User: How does this antibody Fv sit on its target, an HPt domain-containing protein from Pedobacter?

Target: MKEQPEFKLINLSYMQEISLGDLEYEKKVTTLFIEIIPENLVDLETYFELKSFENLKKTLHHMQSSISIMGLDDKLSKYMDFEAYENANEKEIKEKMDFITTICIQAIAEAKDYLKNLG

Starting design: VH: QVQLVQSGAEVKKPGASVKVSCKGSGYIFTRYDIHWVRQAPGQRLEWIGEILDGSGYTYYNQKFKGRVTLTVDISASTAYMELSSLRSEDTAVYYCARQSSATSRPLRFDVWGQGTLVTVSS VL: DVVMTQSPLSLPVTPGEPASISCRSSQSLLAGSGYNFLNWYLQKPGQSPQLLIYGASNRASGVPDRFSGSGSGTDFTLKISRVEAEDVGVYYCMQSVGDVITFGQGTKVEIK

Here is the predicted structure of the unmutated complex.
């Protein structure tokens, strides 16, 4: 019998505190993360290719609430910081985006496991 | 059902400020961004800036050189545009328009407010 | 800023005839995915703008199939296969690639 697993990347403490046991809320939030974050990652890559760096930063802003509620701030806040993008060259921007993508892909896998256990 | 309702027409003197409101209804306000676009008489549409309703972050067209401030009141589902140091060239209809912040597809303004005429005259 | 240039700026049409509007951008609007960051809006007399076409060629909900968009990169076209009286107004192209969103000058379509 499996209690709630301890995840490497996501931290559910904040979401569970806000939800106050409302499993439908937790399912909805987790599903939204799984469905939307991959689209945001494609948008980051697209805006980087087009050198549309304000739209790139806007995409990062759109991701912030999903990142925070899944407890990813400890891993990603440094890479989502808009000040860091104001002074970064293209290589540095790409490196930050690649790290974000790597973490988010792994976090999505963990989020899918969590959603499955909510059943 | 989904709509953006703007505040009424304004008449201002040069040097004054104006604050236009844009109230959203029929949708989840924090899932959309609000853009502001103006149109002077007989002129093309001109983008002013945007505010992300979920976070309050703003992006401005540099043409307005710090004269515009965009804000949002999430509890009232209302966005605001304040334009200061008004000139006669600022006479225009000011529109708010929404854009989904969750889509991977680029900007499309699917719902527009009715427009607010701001007249700047001495 | 990305400069958007429309032609013609004035387009008088006879009802039932086709109409064609050109839009050119000062830089490519094409993503590596194949998506073009180009929209068309119609502003009917006395109304707010309304979305007609997004992504260069996709009709927005409720837009009649007599409207079609084509083009890629820097050159785009909006076509109306048979102009109706309700189609009068000013047509604008818009780009959303650059940090500043910009519109074309507008093409005023009117019945002659």
């Amino acid at each position: 019998m499996k209690e709630q697993p301890e995840f490497k990347l996501i931290n559910l403490s904040y979401m569970q505190e806000i939800s106050l046991g409302d499993l439908e809320y937790e399912k909805k939030v987790t599903t939204l993360f799984i469905e939307i974050i991959p689209e945001n990652l494609v948008d980051l890559e697209t805006y980087f290719e087009l050198k549309s760096f304000e739209n790139l930063k806007k995409t990062l802003h759109h991701m912030q609430s999903s990142i925070s509620i899944m407890g990813l701030d400890d891993k990603l806040s440094k890479y989502m910081d808009f000040e860091a993008y104001e002074n970064a060259n293209e290589k540095e921007i790409k490196e930050k985006m690649d790290f974000i993508t790597t973490i988010c892909i792994q976090a999505i896998a963990e989020a899918k496991d969590y959603l499955k256990n909510l059943g | 059902q989904v709509q953006l309702v703007q505040s009424g027409a304004e008449v201002k003197k040069p040097g004054a400020s104006v604050k236009v409101s844009c109230k959203g209804s029929g949708y989840i306000f924090t899932r959309y961004d609000i853009h502001w676009v103006r149109q002077a008489p007989g002129q093309r549409l001109e983008w002013i800036g945007e505010i992300l309703d979920g976070s309050g972050y703003t992006y401005y067209n540099q043409k307005f050189k710090g004269r515009v401030t965009l804000t949002v009141d999430i509890s009232a589902s209302t966005a605001y545009m304040e334009l200061s140091s008004l000139r006669s060239e600022d006479t225009a209809v000011y529109y708010c328009a929404r854009q989904s912040s969750a889509t991977s597809r680029p900007l499309r303004f699917d719902v527009w407010g009715q427009g607010t005429l701001v007249t700047v005259s001495s | 800023d990305v400069v958007m240039t429309q032609s013609p700026l004035s387009l008088p049409v006879t009802p039932g005839e086709p109409a064609s509007i050109s839009c050119r951008s000062s830089q490519s609007l094409l993503a590596g995915s194949g998506y073009n960051f180009l929209n068309w809006y119609l502003q009917k007399p006395g109304q707010s703008p309304q979305l007609l076409i997004y992504g260069a060629s996709n009709r927005a909900s409720g837009v009649p199939d007599r409207f079609s968009g084509s083009g890629s990169g820097t050159d785009f076209t909006l076509k109306i296969s048979r102009v109706e009286a309700e189609d009068v107004g000013v047509y604008y192209c818009m780009q959303s690639v650059g940090d500043v969103i910009t519109f074309g000058q507008g093409t005023k379509v009117e019945i002659k």

Advisor: It lies against a mostly helical surface. All structures and outcomes here are computed, and none is measured. Numbering runs sequentially along each chain, without an antibody scheme.

On the heavy chain, Asp33 hydrogen-bonds to target His62 and Glu50 forms a salt bridge with target Lys58, while Leu52, Tyr57 and Tyr59 together cover target Glu54, Lys58, His61 and Phe82. On the light chain, Phe37 rests against target Thr46, Tyr47 and Leu50, Gly32 meets target Glu49, and Val97 and Asp99 engage target Leu50 and Ser52 through Glu54.

User: What does light G32K do?

Advisor: Light Gly32, in CDR-L1, makes a backbone hydrogen bond to target Glu49. The mutation is expected to help, and this mutant becomes the best design so far. Lysine forms salt bridges with target Glu45 and Glu49, and heavy Ser104 gains a hydrogen bond to target Glu39. A positive charge probably suits the paired glutamates.

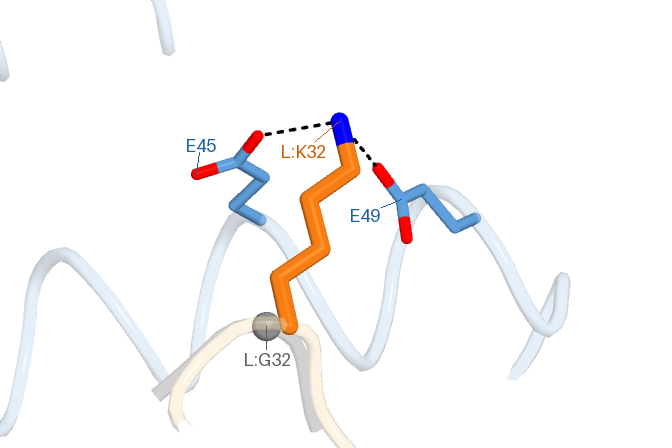
Light G32K is shown with the old residue gray, the new one orange, and target Glu45 and Glu49 blue. Throughout, dashed lines are the polar contacts of just the one model drawn; the text goes by what most predictions agree on, which may be fewer bonds.

User: With that lysine in place, what about heavy R105I?

Advisor: Heavy Arg105, in CDR-H3, lies against target Glu39 and forms a salt bridge with target Asp43. Predicted binding is weaker with isoleucine, so arginine stays. The model cannot place this mutant reliably, but losing the charge beside two acidic residues is a plausible cause.

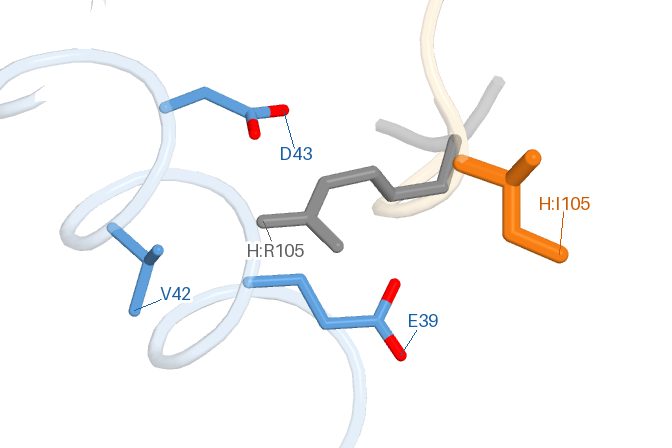
Heavy R105I is shown with target Glu39, Val42 and Asp43.

User: And heavy R105K?

Advisor: This replaces the same arginine at target Glu39 and Asp43. The mutant ranks far worse and is dropped. No dependable pose emerges, but charge alone appears insufficient. Arginine's reach and its flat, hydrogen-bonding guanidinium group may both matter.

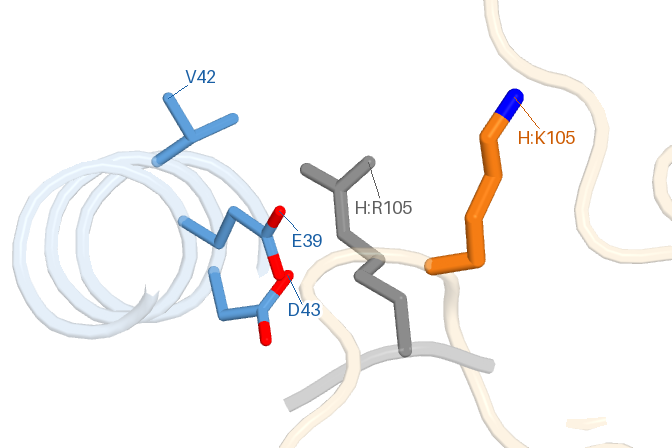
Heavy R105K appears beside target Glu39, Val42 and Asp43.

User: How does light K32R compare?

Advisor: Light Lys32 pairs with target Glu45 and Glu49. Predicted binding is essentially unchanged, and lysine is retained. Arginine bridges only to target Glu49, and heavy Ser104 loses contact with target Glu39. Either positive side chain seems to serve here.

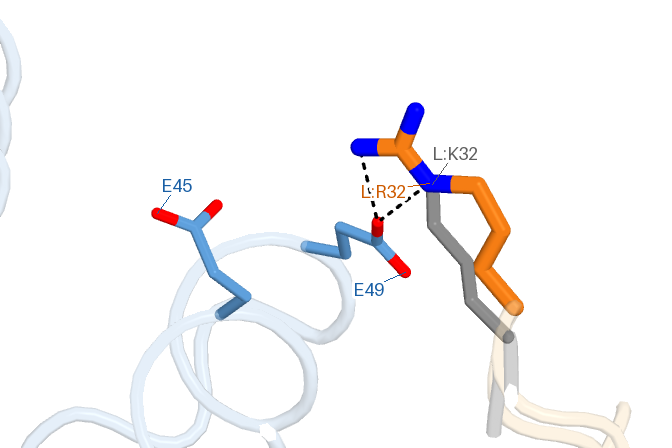
Light K32R is drawn with target Glu45 and Glu49.

User: What happens with heavy Y57F?

Advisor: Heavy Tyr57, in CDR-H2, sits against target His61 and Phe82. The predicted effect is negative, so tyrosine remains. The mutant's placement is uncertain, but phenylalanine lacks only the hydroxyl, which suggests that this group contributes.

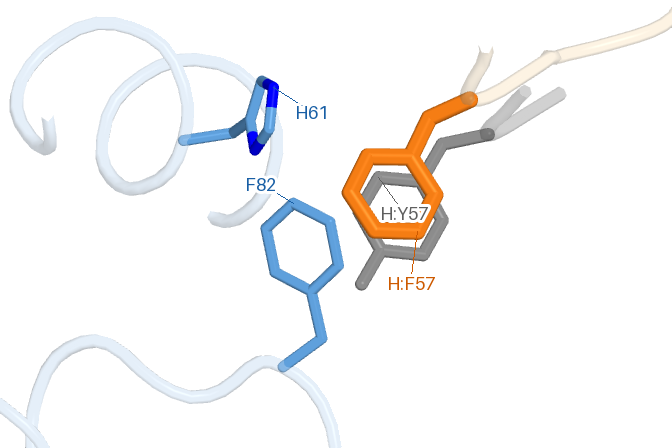
Heavy Y57F is shown near target His61 and Phe82.

User: What about heavy D53E?

Advisor: In the best design so far, heavy Asp53 of CDR-H2 hydrogen-bonds to target His61. By the model, the mutant is less likely to bind, and it is set aside. There is no trustworthy pose to inspect. Since the charge is the same, the extra length may misplace the carboxylate.

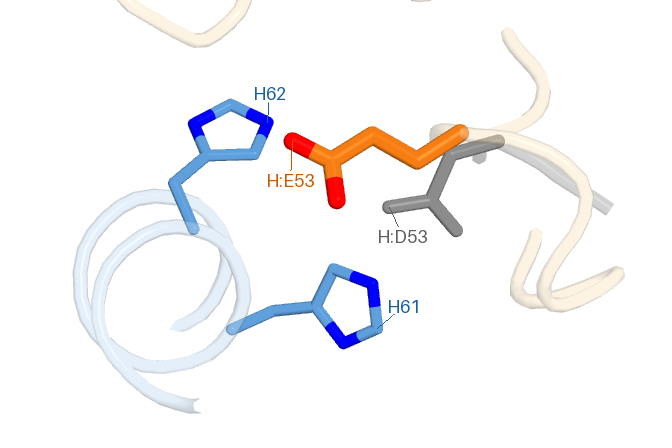
Heavy D53E appears with target His61 and His62.

User: How does light G98A fare?

Advisor: Light Gly98, in CDR-L3, hydrogen-bonds through its backbone to target Asn55. Predicted binding is far stronger, and alanine joins light Lys32 in the best design so far. The backbone bond persists while heavy Ser104 loses contact with target Glu39, so the contacts do not explain the gain. Alanine is less flexible than glycine and might steady the loop.

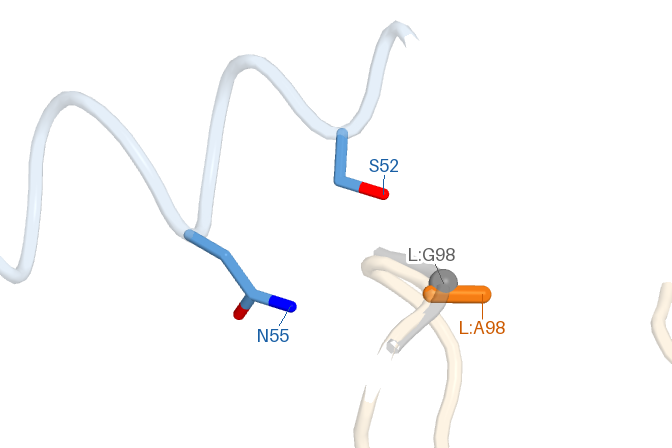
Light G98A is drawn with target Ser52 and Asn55.

User: What does heavy Y57F do on this background?

Advisor: Heavy Tyr57 now hydrogen-bonds to target Glu54 and rests on target Phe82. The mutation is expected to hurt greatly and is not kept. The pose is again unreliable, but phenylalanine cannot make a side-chain hydrogen bond to the glutamate, which may account for the cost.

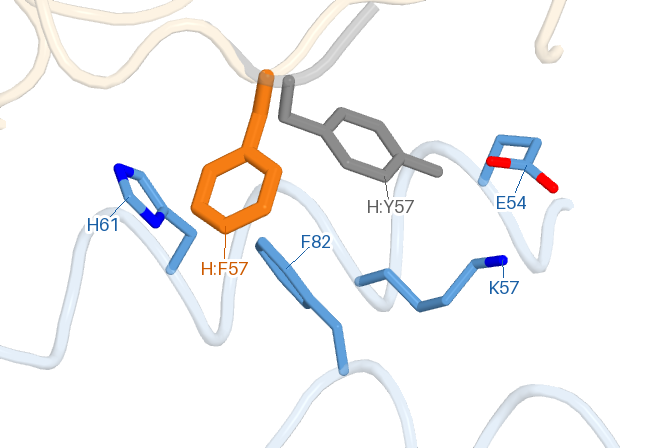
Heavy Y57F is shown among target Glu54, Lys57, His61 and Phe82.

User: And light Q27G?

Advisor: Light Gln27, in CDR-L1, only grazes target Leu50. The mutant ranks about the same, so glutamine stays. Glycine makes no consistent contact with the target, and there is probably little to lose at this edge.

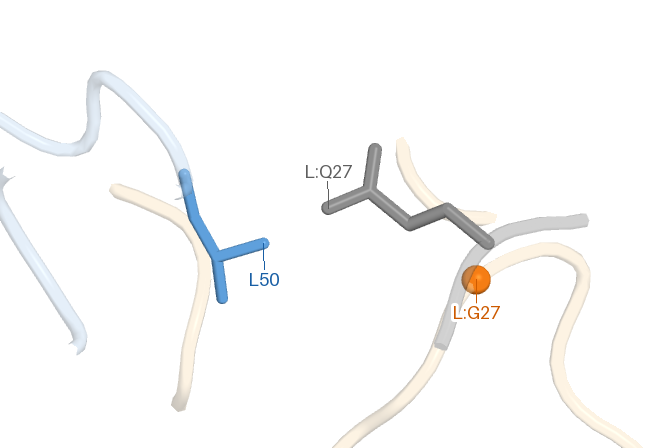
Light Q27G appears with target Leu50.

User: What comes of light S33N?

Advisor: Light Ser33, also in CDR-L1, just brushes target Val42. The predicted effect is positive, and the mutation is carried into the best design so far. Asparagine settles against that valine, so its greater size may close a small gap.

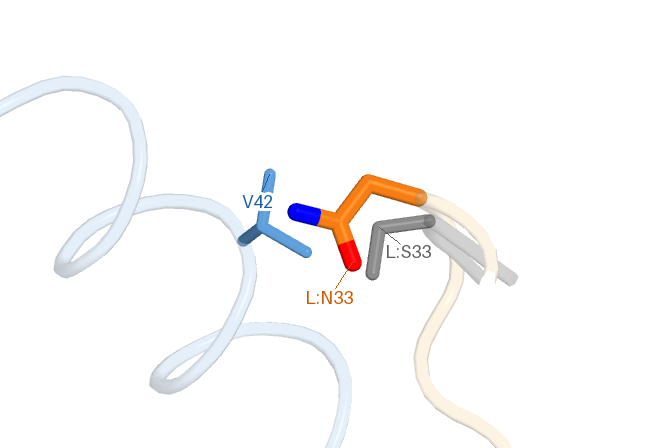
Light S33N is drawn beside target Val42.

User: What about light V97Y?

Advisor: Light Val97, in CDR-L3, touches target Leu50 while its backbone hydrogen-bonds to target Ser52 and Asn55. By the model, the mutant is far less likely to bind, so valine remains. No convincing pose results. The large ring may crowd the site and disturb those backbone bonds.

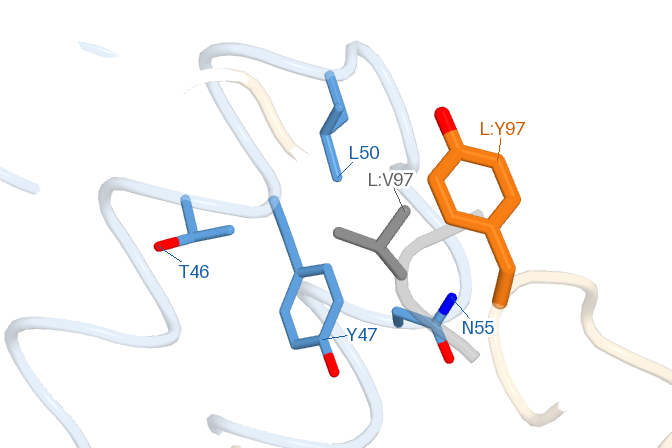
Light V97Y is shown with target Thr46, Tyr47, Leu50 and Asn55.

User: How does light S28M do?

Advisor: Light Ser28, in CDR-L1, has only marginal contact with target Leu50. The predicted effect is neutral, and the mutation is not adopted. Methionine scarcely reaches that leucine either, which may be why. Elsewhere, heavy Ser104 gains a hydrogen bond to target Asn40 and heavy Arg105 comes against target Asp43, without apparent benefit.

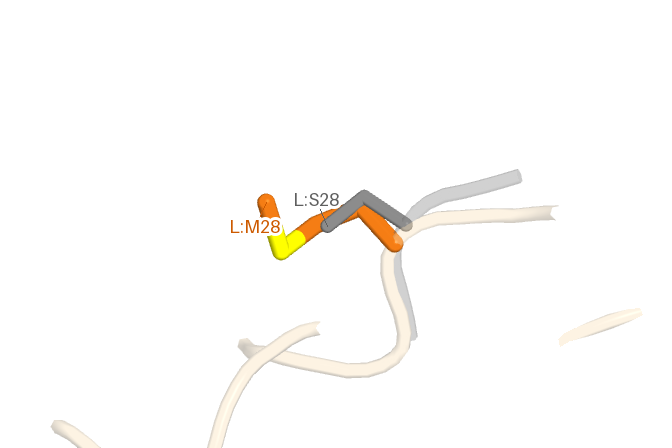
Light S28M is shown with no target residue near enough to draw.

User: What does heavy R105K do in the best design so far?

Advisor: Here heavy Arg105 lies along target Glu39 and forms its salt bridge with that residue. Lysine gives weaker predicted binding, so arginine is kept. The lysine holds no stable contact with the target, again suggesting that arginine's length and shape matter.

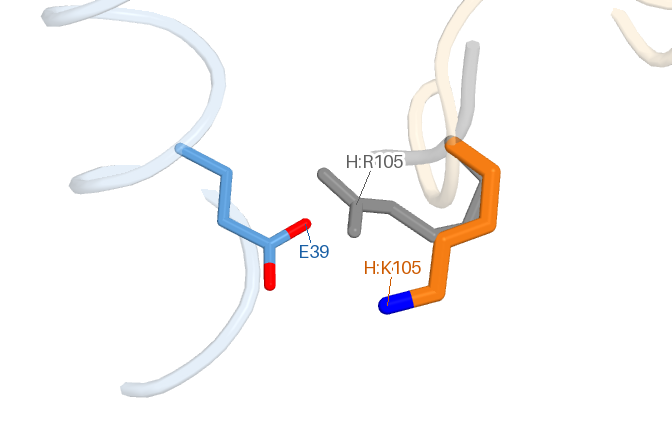
Heavy R105K appears with target Glu39.

User: And light A31Y?

Advisor: Light Ala31, in CDR-L1, sits against target Thr46. This mutant ranks far worse and is discarded. Its placement is unresolved, but a space that fits a methyl group probably cannot take a tyrosine ring.

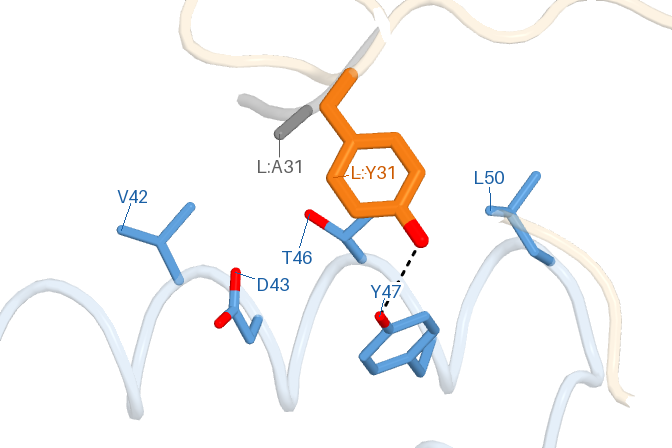
Light A31Y is drawn with target Val42, Asp43, Thr46, Tyr47 and Leu50.

User: What happens with heavy Y57R?

Advisor: In the best design so far, heavy Tyr57 leans on target Phe82. The mutation is expected to hurt, so tyrosine stays. Arginine still reaches that phenylalanine, but heavy Ser101 loses contact with target His62. Taken with the Y57F mutants, this suggests that the position prefers a ring and a hydroxyl together.

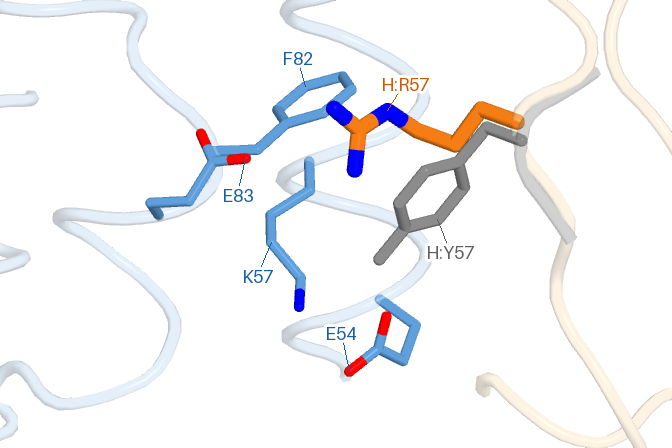
Heavy Y57R is shown among target Glu54, Lys57, Phe82 and Glu83.

User: Which design is best overall?

Advisor: The one combining light G32K, S33N and G98A with an unchanged heavy chain. It ranks far better than the start, and its interface is predicted with confidence.

Final design: VH: QVQLVQSGAEVKKPGASVKVSCKGSGYIFTRYDIHWVRQAPGQRLEWIGEILDGSGYTYYNQKFKGRVTLTVDISASTAYMELSSLRSEDTAVYYCARQSSATSRPLRFDVWGQGTLVTVSS VL: DVVMTQSPLSLPVTPGEPASISCRSSQSLLAKNGYNFLNWYLQKPGQSPQLLIYGASNRASGVPDRFSGSGSGTDFTLKISRVEAEDVGVYYCMQSVADVITFGQGTKVEIK

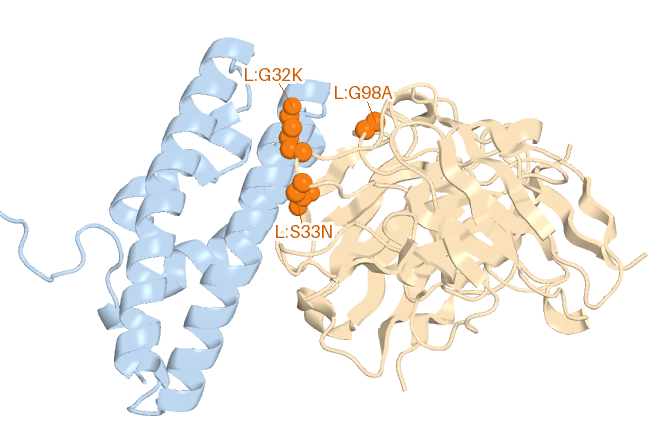
The whole final complex has the target in pale blue, the binder in pale orange, and the side chains that differ from the start as orange spheres.

User: So what does this target want from a binder?

Advisor: The predictions favor positive side chains facing its acidic helix: lysine or arginine at light 32 near target Glu45 and Glu49, and specifically arginine at heavy 105 near target Glu39 and Asp43. They also favor asparagine at light 33 against target Val42, aspartate at heavy 53 for target His61, and tyrosine at heavy 57 against target Phe82.

In CDR-L3, they favor valine at light 97 and alanine at light 98, within a loop that hydrogen-bonds along target Ser52 through Asn55. Heavy Asp33 and Glu50 pair with target Lys58, and light Phe37 meets target Tyr47, though no mutant tests these positions.

The predictions argue against bulky tyrosine at light 31 or 97, isoleucine at heavy 105 and arginine at heavy 57. Even the conservative heavy mutations R105K, D53E and Y57F are expected to hurt, while those tried at light 27 and 28, on the fringe of the interface, make little predicted difference.